# Fitting a minibinder to an IS110-like transposase domain

The surface this binder covers is a largely hydrophobic patch of helices and neighbouring loops, edged with polar and charged side chains. It belongs to the target, a Bacillales protein containing an IS110-like transposase N-terminal domain. The binder has 63 residues and presents two helices to it.

Target sequence: MDVLIERACGLDVHKKSITACIGTPEGKEIKTFRTHTVFLLNLIDWIKQHRCTHVAMESTGVFWKPVVNLLEAEEIQFLVVNHSTSKPFPAGKRM

Starting design: QERAIRLFKIYARSLEETMAEVEERLAASGDGDDDDDEEAADELEALKEMYEDVLEFLSELLS

Computed backbone of the complex, before any changes:
Amino acid sequence: MDVLIERACGLDVHKKSITACIGTPEGKEIKTFRTHTVFLLNLIDWIKQHRCTHVAMESTGVFWKPVVNLLEAEEIQFLVVNHSTSKPFPAGKRM
Amino acid sequence: QERAIRLFKIYARSLEETMAEVEERLAASGDGDDDDDEEAADELEALKEMYEDVLEFLSELLS
Repeated sequence: MDVLIERACGLDVHKKSITACIGTPEGKEIKTFRTHTVFLLNLIDWIKQHRCTHVAMESTGVFWKPVVNLLEAEEIQFLVVNHSTSKPFPAGKRM
Repeated sequence: QERAIRLFKIYARSLEETMAEVEERLAASGDGDDDDDEEAADELEALKEMYEDVLEFLSELLS
């Protein structure tokens, strides 16, 4: 069974920043947010504005846990992925 | 505004739980011999900053 995902957000969570990459049929957008409270709210609003159907989160530390709980509280559908399963962008030229 | 308060109370609780996890890791690796302890201490410091920030944010919303 194949699932086509047209609007997705990838989160790379670090101790003091979150880099979000939203991919849609219109293109890709990348933003980096600080992990302070007001910026996390902005991140959530940004994800909802793009109507992402899936949010994938990659983190090997502990900082993904508070972010996951925020997403759950907003009823955003998400998947937590390990670093090895969340295939980064294909190896390509730096643009 | 009620949604933001509810949301960030959950966030604050999650930060408390995460800080407790990191503190437990620090206690378990009590050799204090560098890389793992230093990383855990950095994580804890960052978590404390986030926790203080969310409490301040909530205080402002509740006032």

Every structure and binding effect here is computed, not measured. Each round modifies the working design, the best so far, and is compared with it.

## Round 1: R3K/L15Y

Q: Binder Arg3 lies near the like-charged target Lys48, and binder Leu15 rests on target Pro66. Does R3K/L15Y gain or lose predicted affinity?

A: It loses affinity and is dropped. The variant cannot be placed reliably on the target. Tyrosine may be too bulky against Pro66, but the two changes cannot be separated.

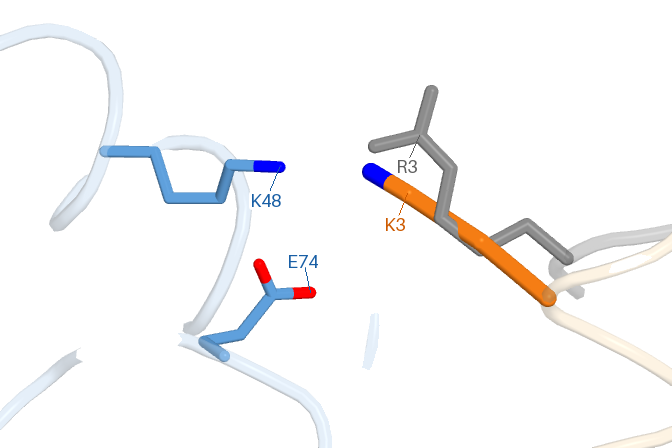
R3K near target Lys48 and Glu74, with the old side chain gray, the new one orange and target residues blue. In every panel, a dashed line is a polar contact in that particular model; the text follows the consensus of the predictions, so the two can differ.

## Round 2: F8T/E43Q

Q: Binder Phe8 contacts target Thr37, Leu41 and Leu70, while binder Glu43 lies against target Val62 and Phe63. Claim: F8T/E43Q is a better predicted binder. Agree or disagree?

A: Agree, and it becomes the working design. Thr8 only grazes Thr37 and Leu41, and Gln43 keeps both partners. Binder Tyr11 and Val54 now reach target Thr37, and binder Ala46 reaches target Lys15. Removing a ring may let the helices settle, and a neutral amide may suit the hydrophobic loop, though neither change is tested alone.

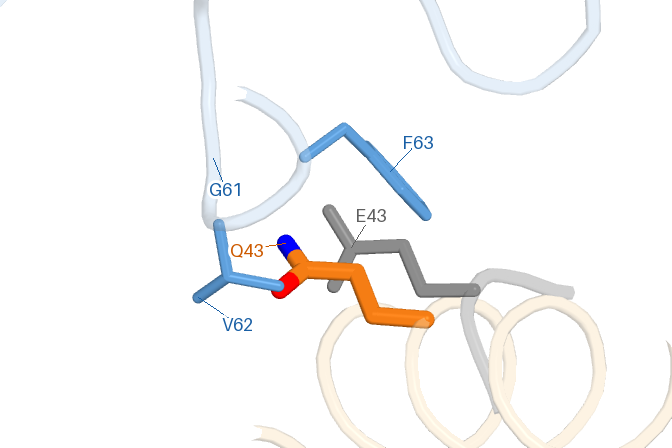
E43Q beside target Gly61, Val62 and Phe63.

## Round 3: Q1S

Q: Binder Gln1, at the chain's tip, has no lasting target contact. Would Q1S make predicted binding worse or better?

A: Better, so it stays. Ser1 is also unengaged, although binder Gln43 gains a hydrogen bond to the backbone of target Val62. Any effect is presumably indirect.

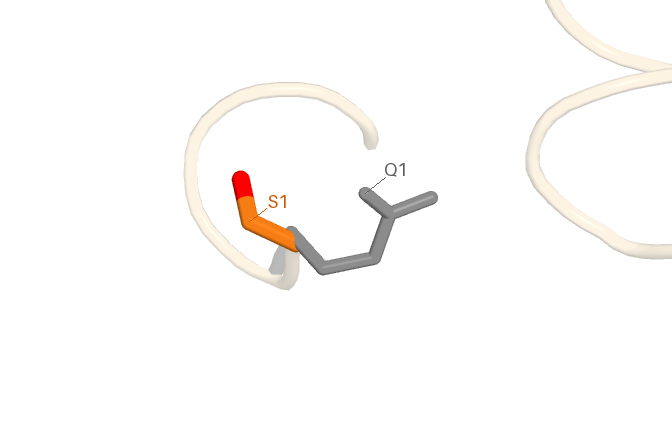
Q1S, with no target residue close enough to draw.

## Round 4: S14V

Q: Binder Ser14 sits against target Pro66 and Asn69, hydrogen bonding to the latter. Should S14V go into affinity maturation?

A: No; it is predicted to undermine binding severely. Val14 touches target Lys65, Pro66 and Asn69 without the hydrogen bond. Binder Leu47 gains target Val62, but binder Tyr11 loses target Leu70. A branched side chain may crowd this close approach.

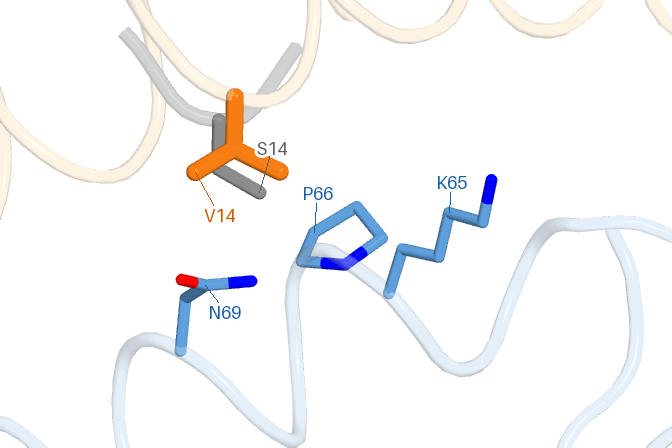
S14V among target Lys65, Pro66 and Asn69.

## Round 5: Q43V

Q: Binder Gln43 contacts target Val62 and Phe63 and bonds to the Val62 backbone. Quick check on Q43V: predicted gain, loss, or wash?

A: Loss, so glutamine stays. Val43 retains only Phe63, probably being too short to span both loop residues.

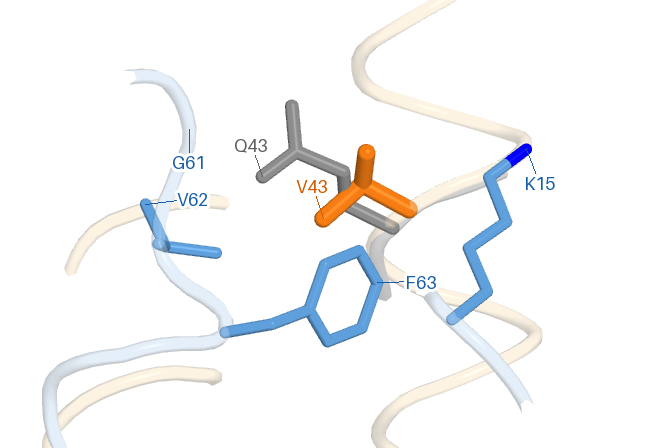
Q43V near target Lys15, Gly61, Val62 and Phe63.

## Round 6: K48S

Q: The binder's own Lys48, in helix 2, makes no consistent target contact. After K48S, is the binder predicted to attach better?

A: Yes, and the change is kept. Ser48 makes no contact either, and binder Gln43 loses its hydrogen bond to target Val62. The contacts do not explain the gain, but that bond appears dispensable.

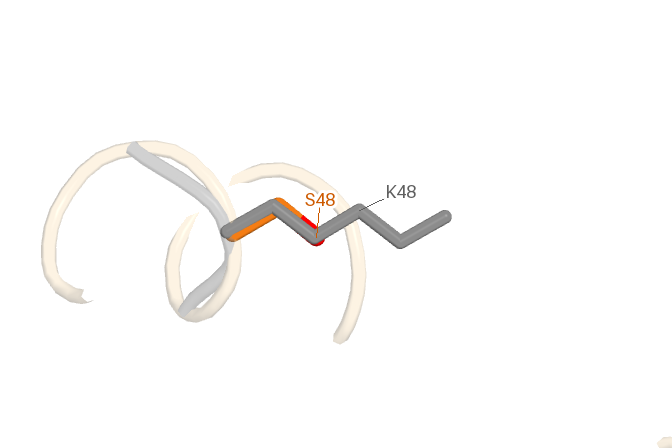
K48S, with no target residue within drawing range.

## Round 7: R25Y/M50Q

Q: Binder Arg25 just brushes target Val62, and binder Met50 leans on target Lys15 and Phe63. Does R25Y/M50Q gain or lose predicted affinity?

A: It loses affinity and is set aside. Binder Tyr25 and Ala40 reach target Phe89. Gln50 touches target Thr35 and Phe63, hydrogen bonding to Thr35 and the His36 backbone. Binder Gln43 regains its Val62 bond but leaves Phe63. The new bonds may not repay weaker hydrophobic cover of Phe63, though either change could be responsible.

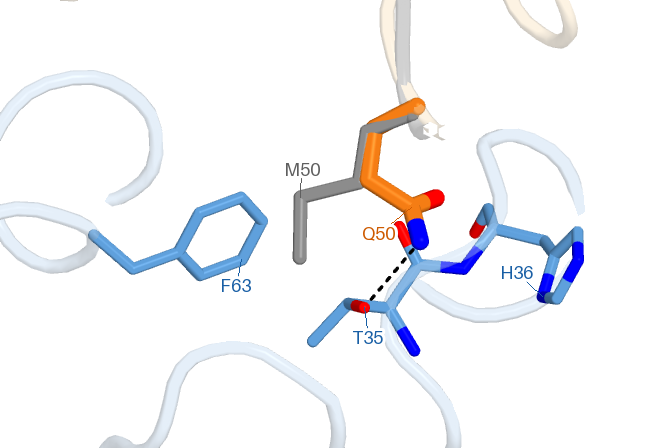
M50Q near target Thr35, His36 and Phe63, with the old binder laid onto the new pose.

## Round 8: Q43F

Q: Binder Gln43 lies across target Val62 and Phe63. Claim: Q43F improves predicted binding. Agree or disagree?

A: Disagree; it is predicted to bind far worse and is rejected. Phe43 meets target Thr60, Gly61 and Phe63 but misses Val62, and binder Met50 loses target Lys15. Together with round 5, this suggests the site prefers a slender, flexible side chain that reaches Val62.

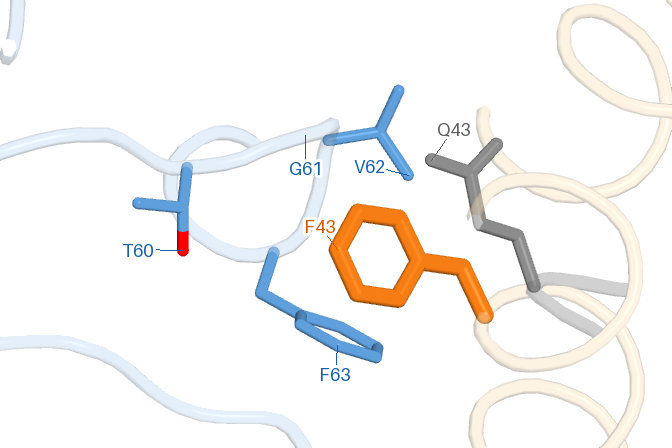
Q43F beside target Thr60, Gly61, Val62 and Phe63.

## Round 9: I10V/Y11H

Q: Binder Ile10 touches target Asn69 and Ala73, and binder Tyr11 nestles among target Thr37, Leu40, Pro66 and Leu70. Would I10V/Y11H make predicted binding worse or better?

A: Better, and both are carried forward. Val10 keeps its partners, and His11 keeps all but Pro66, while binder Leu7 loses target Leu70. Smaller side chains may seat helix 1 more comfortably, but the credit cannot be divided.

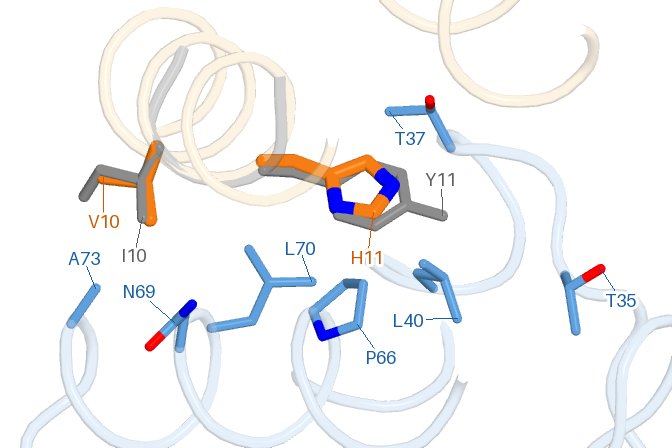
I10V/Y11H amid target Thr37, Leu40, Pro66, Asn69, Leu70 and Ala73.

## Round 10: E49D

Q: Binder Glu49, in helix 2, has no regular partner on the target. Should E49D go into affinity maturation?

A: It is optional; predicted binding seems unaffected, and Glu49 stays. Asp49 hydrogen bonds to target His36, but an exposed bond may merely replace one to water.

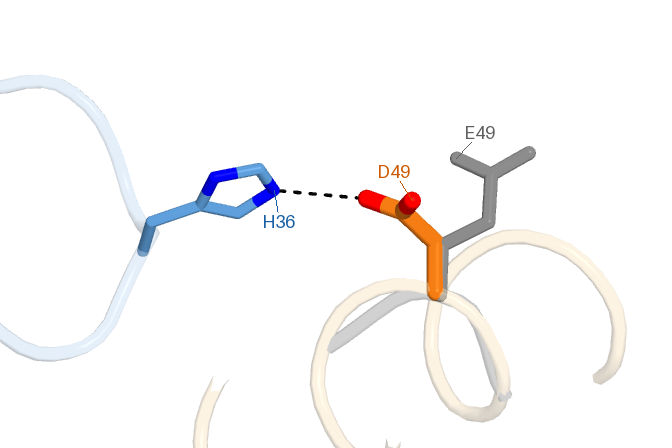
E49D beside target His36.

## Round 11: H11N/E49D

Q: Binder His11 contacts target Thr37, Leu40 and Leu70, while binder Glu49 is unengaged. Is H11N/E49D a predicted gain, loss, or wash?

A: A large loss, so it is discarded. No reliable bound arrangement emerges. Since E49D alone is neutral, H11N is the likely cause: asparagine lacks the ring that tyrosine and histidine set against the leucines.

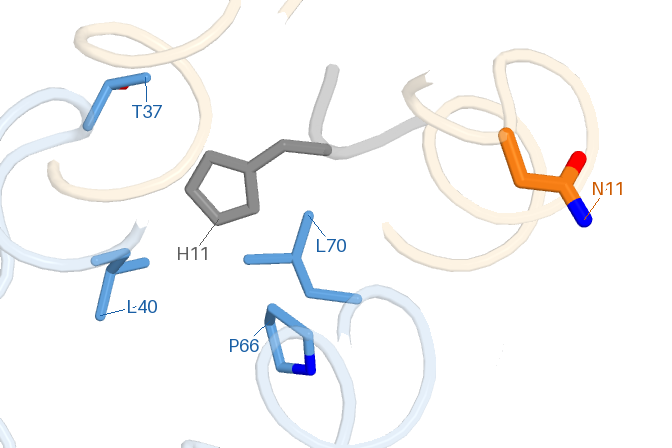
H11N near target Thr37, Leu40, Pro66 and Leu70, with the variant laid onto the earlier design's pose.

## Round 12: S14A/D33G

Q: Binder Ser14 touches target Pro66 and bonds to Asn69, while the binder's loop residue Asp33 has no stable contact. Is S14A/D33G predicted to attach better?

A: No, about as before, so neither change is kept. Ala14 touches both residues without the hydrogen bond, and Gly33 remains unengaged. Valine's trouble in round 4 therefore looks like bulk.

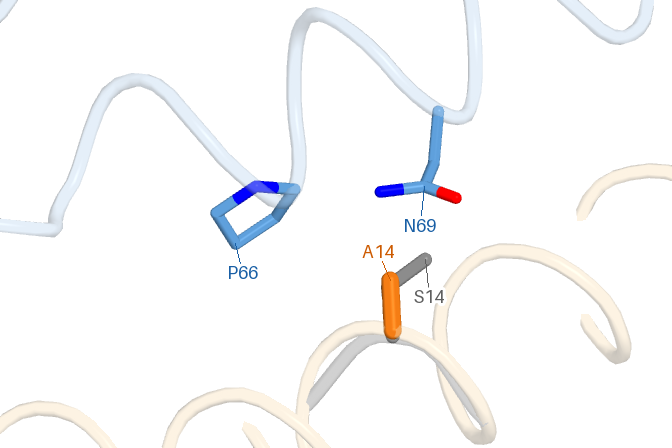
S14A against target Pro66 and Asn69.

## Round 13: T18F/E21Q

Q: Binder Thr18 rests on target Val62, and binder Glu21 forms a salt bridge with target Lys65. Does T18F/E21Q gain or lose predicted affinity?

A: It loses heavily and is dropped. The binder shifts: Phe18 lies on Lys65, Gln21 has no steady partner, and binder Gln43 leaves target Phe63. The added bulk, the lost charge pair, or both could be to blame.

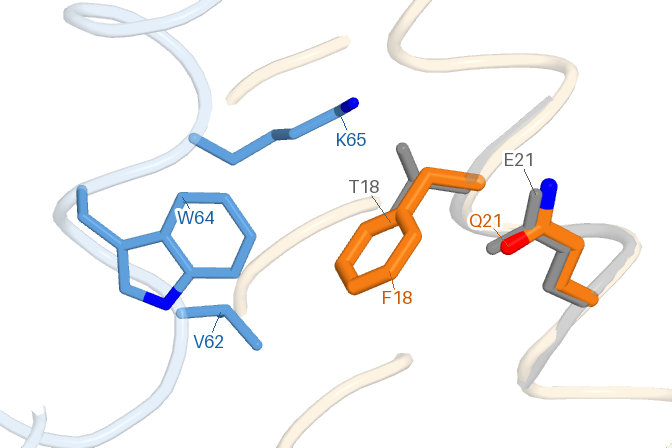
T18F/E21Q near target Val62, Trp64 and Lys65, with the old binder laid onto the new pose.

## Round 14: S14A/E49D

Q: Binder Ser14 meets target Pro66 and Asn69, and binder Glu49 is free. Claim: S14A/E49D is a better predicted binder. Agree or disagree?

A: Disagree; it is about equal, and the working design stands. Ala14 gives up the Asn69 hydrogen bond while Asp49 adds one to target His36. Neither bond seems to matter much.

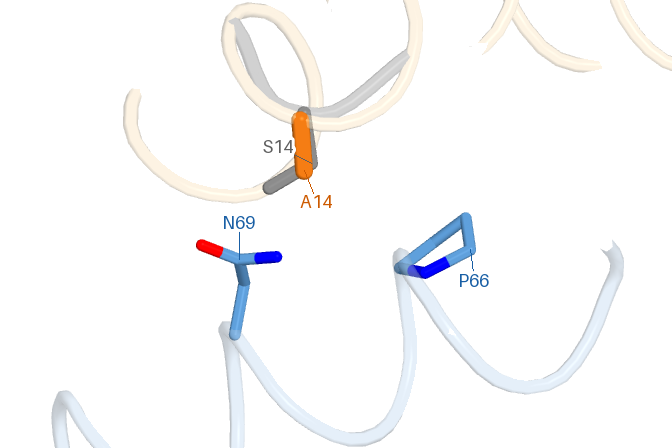
S14A next to target Pro66 and Asn69.

## Round 15: S14A

Q: Binder Ser14 still touches target Pro66 and bonds to Asn69. Would S14A alone make predicted binding worse or better?

A: Neither, so serine remains. Ala14 keeps the packing, which supports small size mattering more than the hydroxyl.

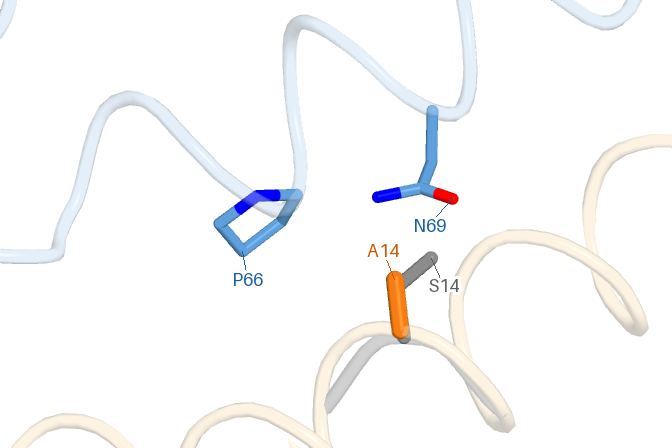
S14A facing target Pro66 and Asn69.

## Round 16: K9R

Q: Binder Lys9, in helix 1, has no persistent target contact. Should K9R go into affinity maturation?

A: It is optional; predicted binding seems unchanged, and Lys9 stays. Arg9 keeps the charge and likewise finds no partner.

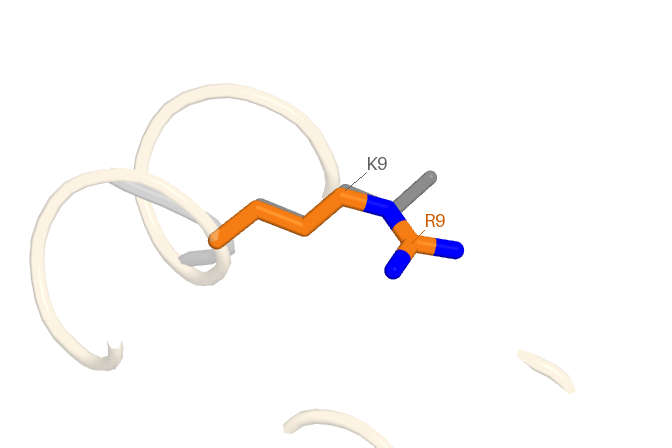
K9R, with no target residue near enough to show.

## Round 17: E39R

Q: Binder Glu39, in helix 2, does not engage the target. Is E39R a predicted gain, loss, or wash?

A: A wash, and it is not adopted. Arg39 is also unengaged, which probably explains why reversing the charge does so little.

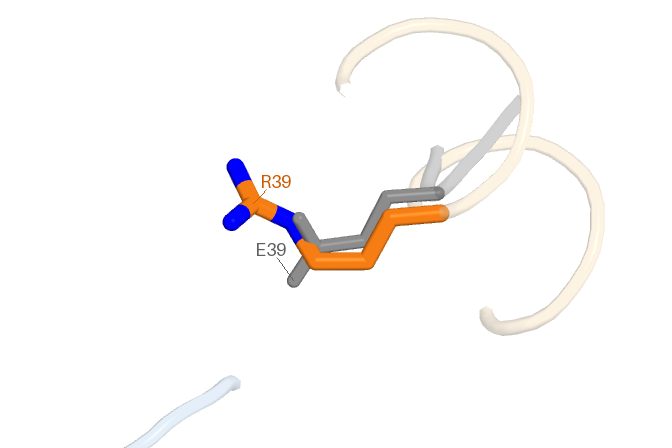
E39R, with no target residue close enough to appear.

## What this target wants

The best design comes from round 9 and carries Q1S/F8T/I10V/Y11H/E43Q/K48S. It is predicted to bind far better than the start, with a confidently modelled interface.

Final design: SERAIRLTKVHARSLEETMAEVEERLAASGDGDDDDDEEAADQLEALSEMYEDVLEFLSELLS

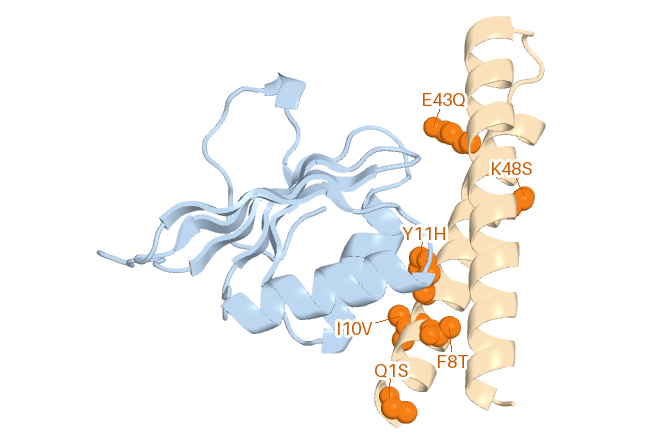
The final complex, with the target pale blue, the binder pale orange and side chains that differ from the start as orange spheres.

On helix 1, the predictions favor a ring at binder position 11 against target Thr37, Leu40 and Leu70, and a small serine or alanine at 14 against Pro66 and Asn69. The best design also sets Val10 on target Ala73, Leu15 on Pro66 and Thr18 on Val62. Salt bridges flank this core: binder Arg3 with target Asp45 and Glu74, binder Arg6 with Glu74, and binder Glu21 with target Lys65.

On helix 2, they favor glutamine at 43 across target Val62 and Phe63, with binder Ala46, Leu47 and Met50 also covering Phe63. Binder Asp53 hydrogen bonds to target Thr37, while binder Val54 and Phe57 add hydrophobic contact there, though these three are never varied. Serines at binder positions 1 and 48 help for reasons the contacts leave unclear.

The predictions argue against valine at 14, valine or phenylalanine at 43, and asparagine at 11. They also disfavor R3K/L15Y, R25Y/M50Q and T18F/E21Q as pairs. Overall, they favor close-fitting, modestly sized side chains over extra bulk or additional hydrogen bonds.